Interviewer: How does a binder cover exposed aromatic rings while also accommodating a cluster of positively charged arginines? That is the problem at this site on a C40 family peptidase from Acidobacteriota.

The target sequence is: MIELYKRFLGLPYTWGGTSSFGYDCSGFTQMLVRRGGVQMPRDAQPQADWEGQQKVEKSGLQSGDLLYFGASAKKITHTGFYIGNGEFIHSTTSDMPVIQISRLDDEKWTKLLVGCRRWKR

The starting minibinder, 64 residues long, is: SMSERELRARYYRAIGVLFDGIADLPDDPGERRRALLRLRRFVRRDIRQPRQRRRHVAFIERRL

Designer: Every structure and binding effect we discuss is computed, and none is measured. Each trial mutates the binder, working from the best design so far.

Interviewer: Asp20, in the binder's first helix, forms salt bridges with target Arg34 and Arg35. Would Asp20 to Leu tighten or loosen the grip?

Designer: Loosen it greatly, the prediction says, and no reliable bound arrangement emerges. Leucine probably fails because it cannot pair with those charges.

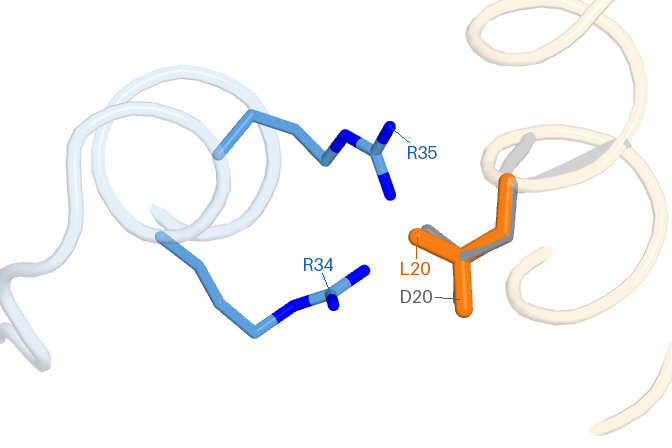
Asp20 to Leu overlaid on the earlier pose near target Arg34 and Arg35, with the old side chain gray, the new one orange and target residues blue. Only one of the repeated predictions is pictured each time, with dashes for its possible hydrogen bonds; only those that persist from model to model count as bonds in the text.

Interviewer: Binder Asp24 pairs with target Arg35, while His56, in the third helix, touches target Pro12 and hydrogen-bonds to its backbone. True or false: Asp24 to Asn with His56 to Phe changes binding very little.

Designer: True, as modelled, so neither is kept. Asn24 hydrogen-bonds to target Arg35, and Phe56 lies against target Leu11, Pro12 and Tyr13, perhaps offsetting what is lost.

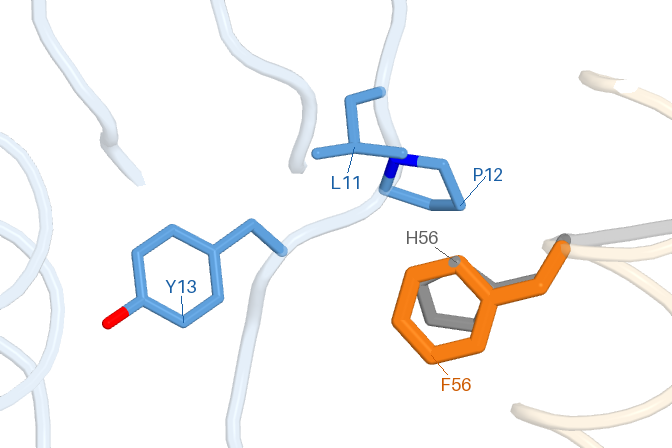
His56 to Phe beside target Leu11, Pro12 and Tyr13.

Interviewer: Binder Ala23 touches target Arg35, and its backbone hydrogen-bonds to target Arg7. Do you estimate that Ala23 to Glu strengthens, weakens or preserves binding?

Designer: Weakens it sharply, by this estimate, leaving the binder's placement uncertain. Despite the nearby arginines, glutamate may be awkward to accommodate here.

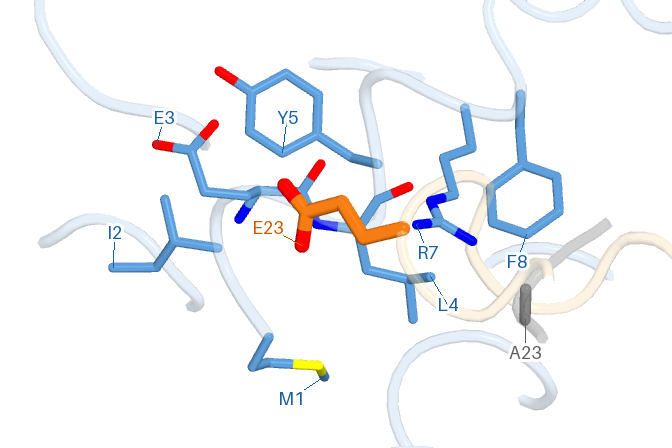
Ala23 to Glu overlaid on the earlier pose near target Leu4, Arg7 and Phe8.

Interviewer: Binder Ile22 nestles against target Arg7, Phe8 and Leu11. Would Ile22 to Trp, with His56 to Ile beside target Pro12, tighten or loosen the hold?

Designer: The predicted hold is far looser, with no dependable pose. Tryptophan may be too bulky, but either mutation could be responsible.

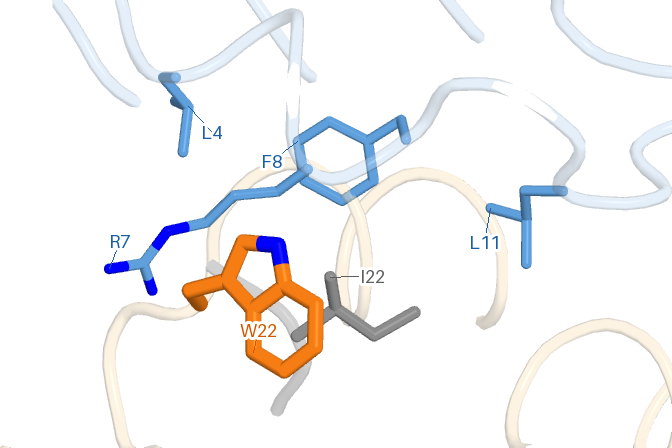
Ile22 to Trp overlaid on the earlier pose near target Arg7, Phe8 and Leu11.

Interviewer: True or false: at that same patch, Ile22 to Val alone makes little difference.

Designer: False; predicted binding deteriorates badly, and the pose is unresolved. Valine is just one carbon smaller, which suggests that this patch needs a close fit.

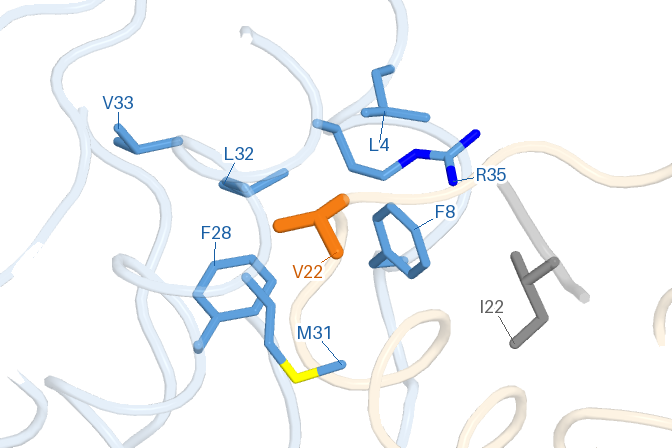
Ile22 to Val overlaid on the earlier pose near target Leu4, Phe8 and Met31.

Interviewer: Binder Arg8 rests on target Trp15, and the backbone of binder Leu25, in a loop, hydrogen-bonds to target Arg7. What is your estimate for Arg8 to Trp with Leu25 to Gln?

Designer: Much weaker binding is expected, without a credible complex. Glutamine could make the same backbone bond, so the contacts offer no clear explanation.

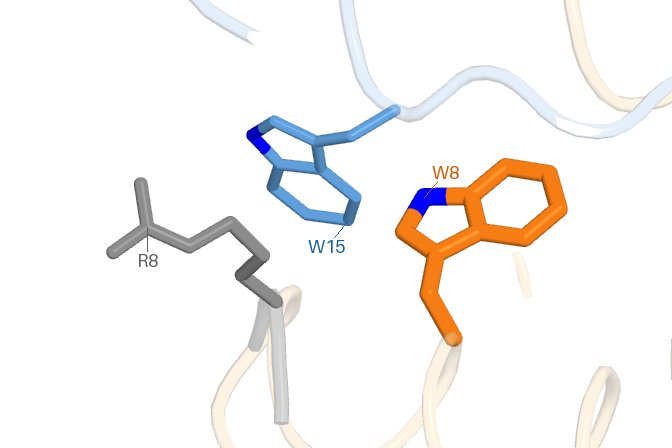
Arg8 to Trp overlaid on the earlier pose near target Trp15.

Interviewer: In the first helix, binder Leu7 touches target Trp15, and binder Ile15 touches target Tyr13. Would Leu7 to Trp with Ile15 to Leu tighten or loosen the grip?

Designer: Tighten it, by prediction, and both carry forward. Each keeps its partner, so one or both may simply fit the neighboring ring better.

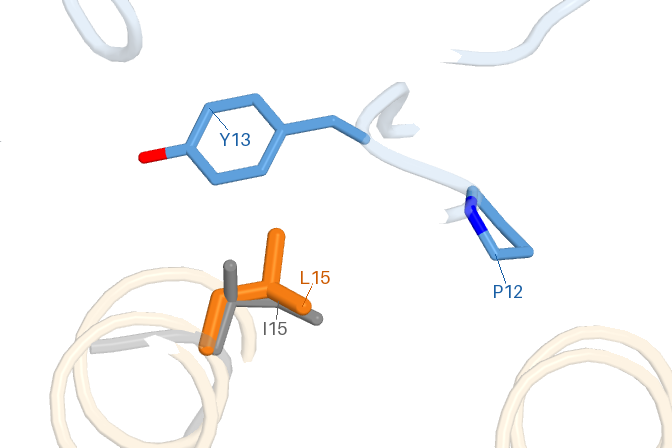
Ile15 to Leu beside target Pro12 and Tyr13.

Interviewer: Binder Phe19 sits among target Phe8, Phe28, Met31, Leu32 and Arg35. True or false: Phe19 to Leu, with Ile22 to Trp beside target Phe8 and Leu11, changes little.

Designer: False; computed binding falls steeply, with no trustworthy pose. Shrinking one hydrophobic side chain and enlarging its neighbor plausibly spoils their joint fit.

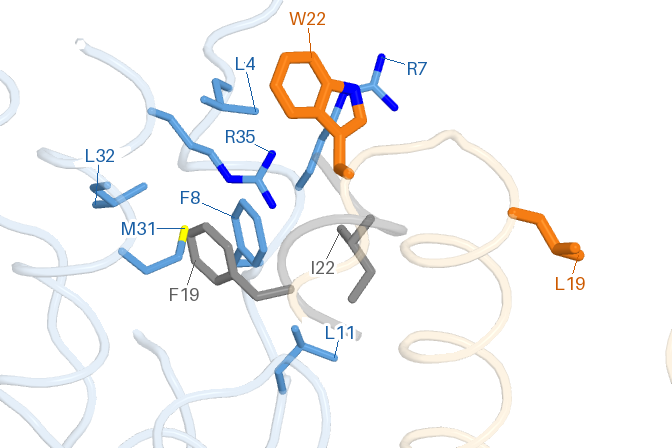
Phe19 to Leu and Ile22 to Trp near target Phe8, Leu11 and Met31.

Interviewer: Phe59, in the binder's third helix, covers target Gly10, Leu11 and Pro12. Does Phe59 to Met strengthen, weaken or preserve binding?

Designer: Weakens it, by this estimate. Methionine keeps those partners, but binder Phe19 trades target Phe28, Leu32 and Arg35 for Leu11 and Tyr13. The ring at position 59 may help seat the whole binder.

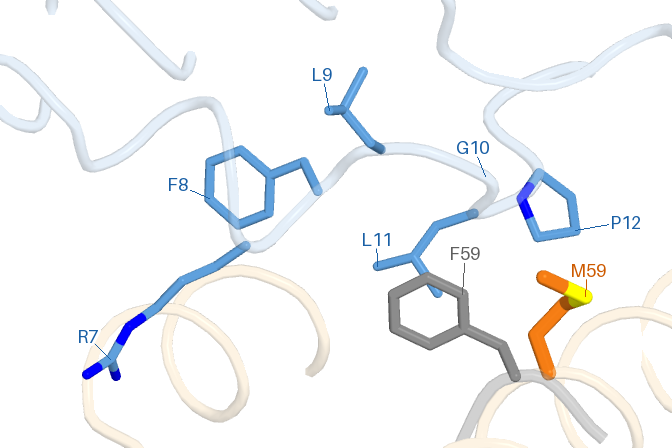
Phe59 to Met beside target Gly10, Leu11 and Pro12.

Interviewer: Binder Tyr12 touches target Trp15, Tyr23 and Asp24, hydrogen-bonding to the last. The binder's own Asp24 pairs with target Arg35. Would Tyr12 to Ile with Asp24 to Gln tighten or loosen things?

Designer: Loosen them greatly, as modelled. Ile12 finds no lasting partner, and Gln24 only grazes target Arg7 and Arg35. Binder Glu4, Trp7 and Tyr11 also lose contacts at target Thr14 or Trp15, suggesting that this end of the helix is unseated.

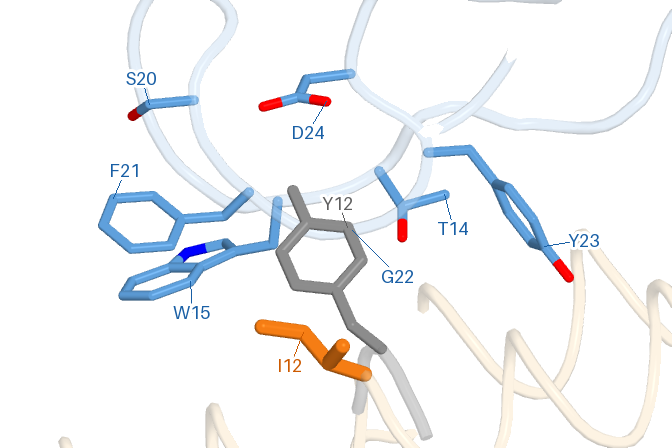
Tyr12 to Ile near target Trp15, Tyr23 and Asp24.

Interviewer: Binder Trp7 lies on target Trp15, and binder Leu25 has its backbone bond to target Arg7. True or false: Trp7 to Phe with Leu25 to Gln hardly matters.

Designer: False; predicted binding is far poorer and the placement unclear. This second setback involving Gln25 casts suspicion on it without isolating it.

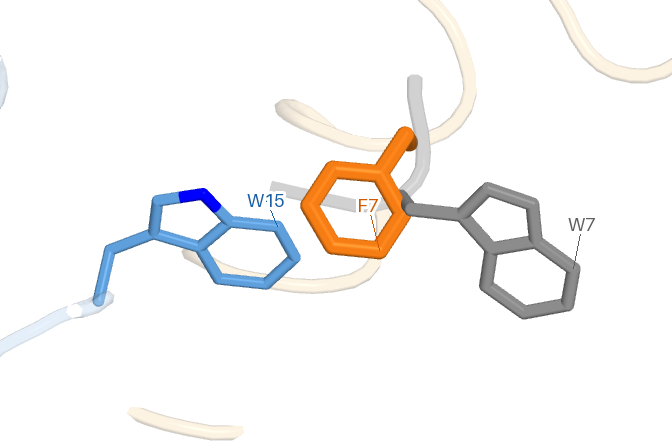
Trp7 to Phe overlaid on the earlier pose near target Trp15.

Interviewer: What is your best estimate for Trp7 to Glu, at the contact with target Trp15, plus Ala23 to Leu, beside target Arg7 and Arg35?

Designer: Binding is expected to weaken severely. Leu23 adds contacts with target Leu4 and Phe8, while Glu7 scarcely reaches target Trp15. Uncovering that ring may hurt, as may the extra bulk at position 23.

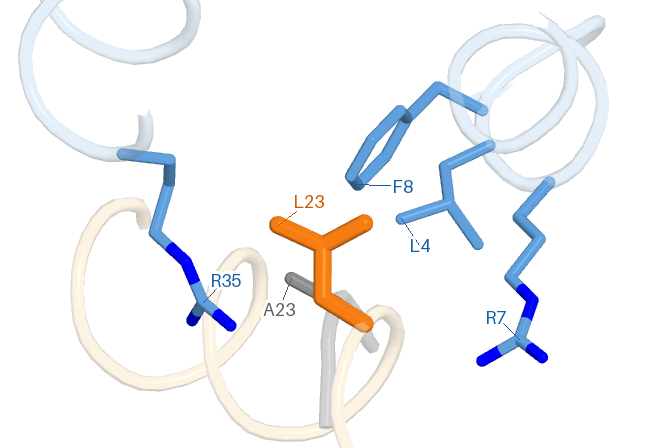
Ala23 to Leu among target Leu4, Arg7, Phe8 and Arg35.

Interviewer: Binder Ala23 and Leu25 both hydrogen-bond to target Arg7 through their backbones. Would Ala23 to Leu with Leu25 to Phe tighten or loosen the grip?

Designer: Loosen it drastically, in a prediction that yields no convincing pose. Larger side chains might distort the end of the helix that presents those backbone groups.

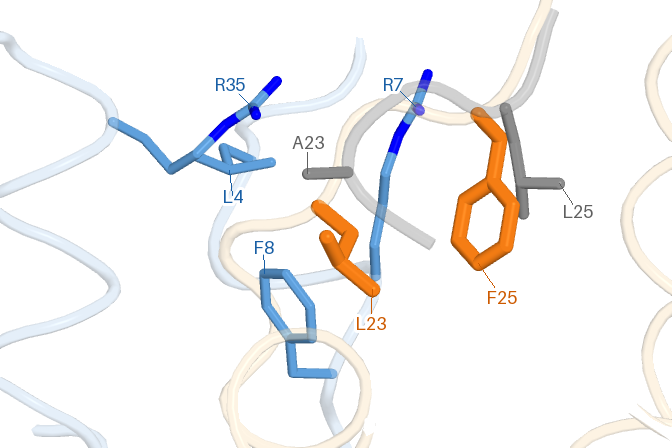
Ala23 to Leu and Leu25 to Phe overlaid on the earlier pose near target Arg7 and Arg35.

Interviewer: Binder Glu4 hydrogen-bonds to target Trp15, as binder Tyr12 does to target Asp24. True or false: Glu4 to Ile with Tyr12 to Phe leaves binding much the same.

Designer: False; modelled binding deteriorates greatly, and the arrangement is uncertain. Both mutations remove hydrogen-bonding groups, but this pair cannot tell us which loss matters.

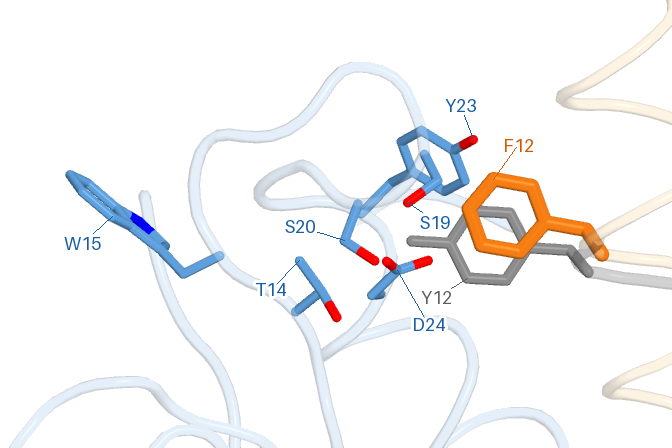
Tyr12 to Phe near target Trp15, Tyr23 and Asp24.

Interviewer: Binder Phe19 occupies the hydrophobic patch around target Phe8 and Met31, and binder Ala23 adjoins target Arg7 and Arg35. Could you estimate whether Phe19 to Ala with Ala23 to Phe strengthens, weakens or preserves binding?

Designer: Weakens it greatly, by this estimate, with no settled pose. A ring one helical turn away probably cannot fill the space that Phe19 vacates, and it may crowd its own surroundings.

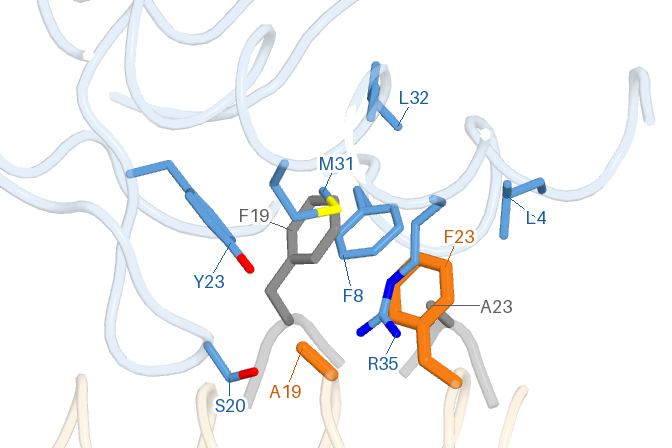
Phe19 to Ala and Ala23 to Phe near target Phe8, Met31, Leu32 and Arg35.

Interviewer: Binder Gly16 only brushes target Met31. Would Gly16 to Asp, with Trp7 to Arg at the contact with target Trp15, tighten or loosen the grip?

Designer: Tighten it, as modelled, and both join the best design so far. Binder Arg7 lies against target Trp15, and binder Asp16 meets target Met31. A cation against an aromatic ring could help, as could filling the space beside the methionine.

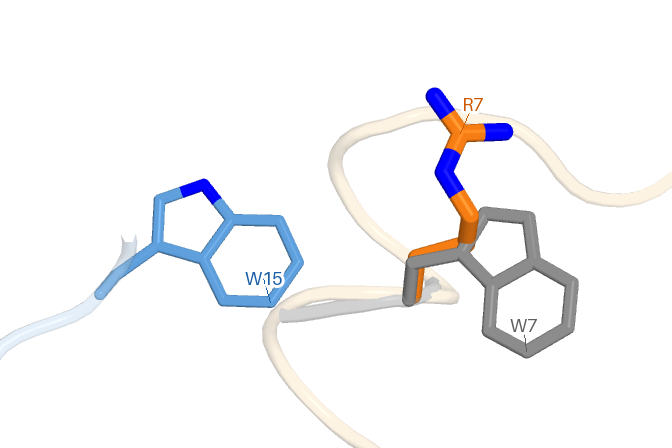
Trp7 to Arg beside target Trp15.

Interviewer: Binder Tyr12 still touches target Trp15 and Tyr23 and hydrogen-bonds to target Asp24. True or false: Tyr12 to Phe alone changes binding very little.

Designer: False; predicted binding improves, and the mutation stays. Phe12 gives up the hydrogen bond but keeps those neighbors and adds target Tyr13 and Thr14, so the ring may settle better without its hydroxyl. The earlier setback with this mutation may reflect Glu4 to Ile, or the different residues then at binder positions 7 and 16.

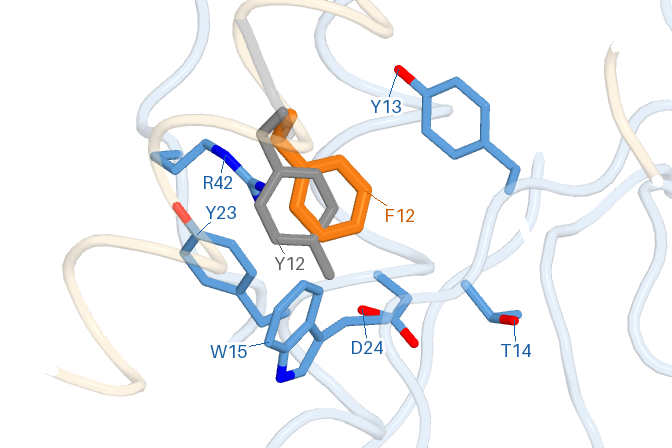
Tyr12 to Phe among target Tyr13, Thr14, Trp15, Tyr23 and Asp24.

Interviewer: Which design is the best overall?

Designer: The one carrying Leu7 to Arg, Tyr12 to Phe, Ile15 to Leu and Gly16 to Asp. It is predicted to bind far better than the start, with a confidently modelled interface.

Its sequence is: SMSERERRARYFRALDVLFDGIADLPDDPGERRRALLRLRRFVRRDIRQPRQRRRHVAFIERRL

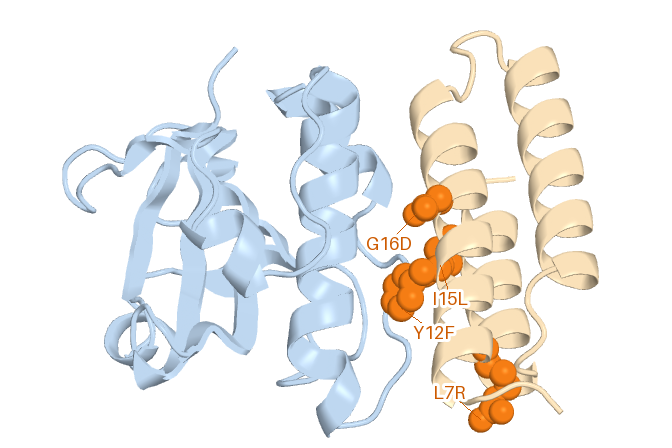
The whole final complex, with the target pale blue, the binder pale orange and side chains that differ from the start as orange spheres.

Interviewer: So what does this target want from a binder?

Designer: The predictions favor a close hydrophobic fit from binder Phe19 and Ile22 around target Phe8, with binder Asp20 pairing with target Arg34 and Arg35. They favor phenylalanine at binder position 12, beside target Trp15 and Tyr23, and at 59, over target Leu11 and Pro12. Binder Arg7, Leu15 and Asp16 belong to the favored combination, though none is tested alone.

They argue against removing the charge at binder position 20, trimming Ile22, putting glutamate at 23 or replacing the ring at 59 with methionine. On the less certain evidence of paired mutations, they also discourage shrinking Phe19, adding bulk at 22 or 23, and replacing Glu4 or Leu25.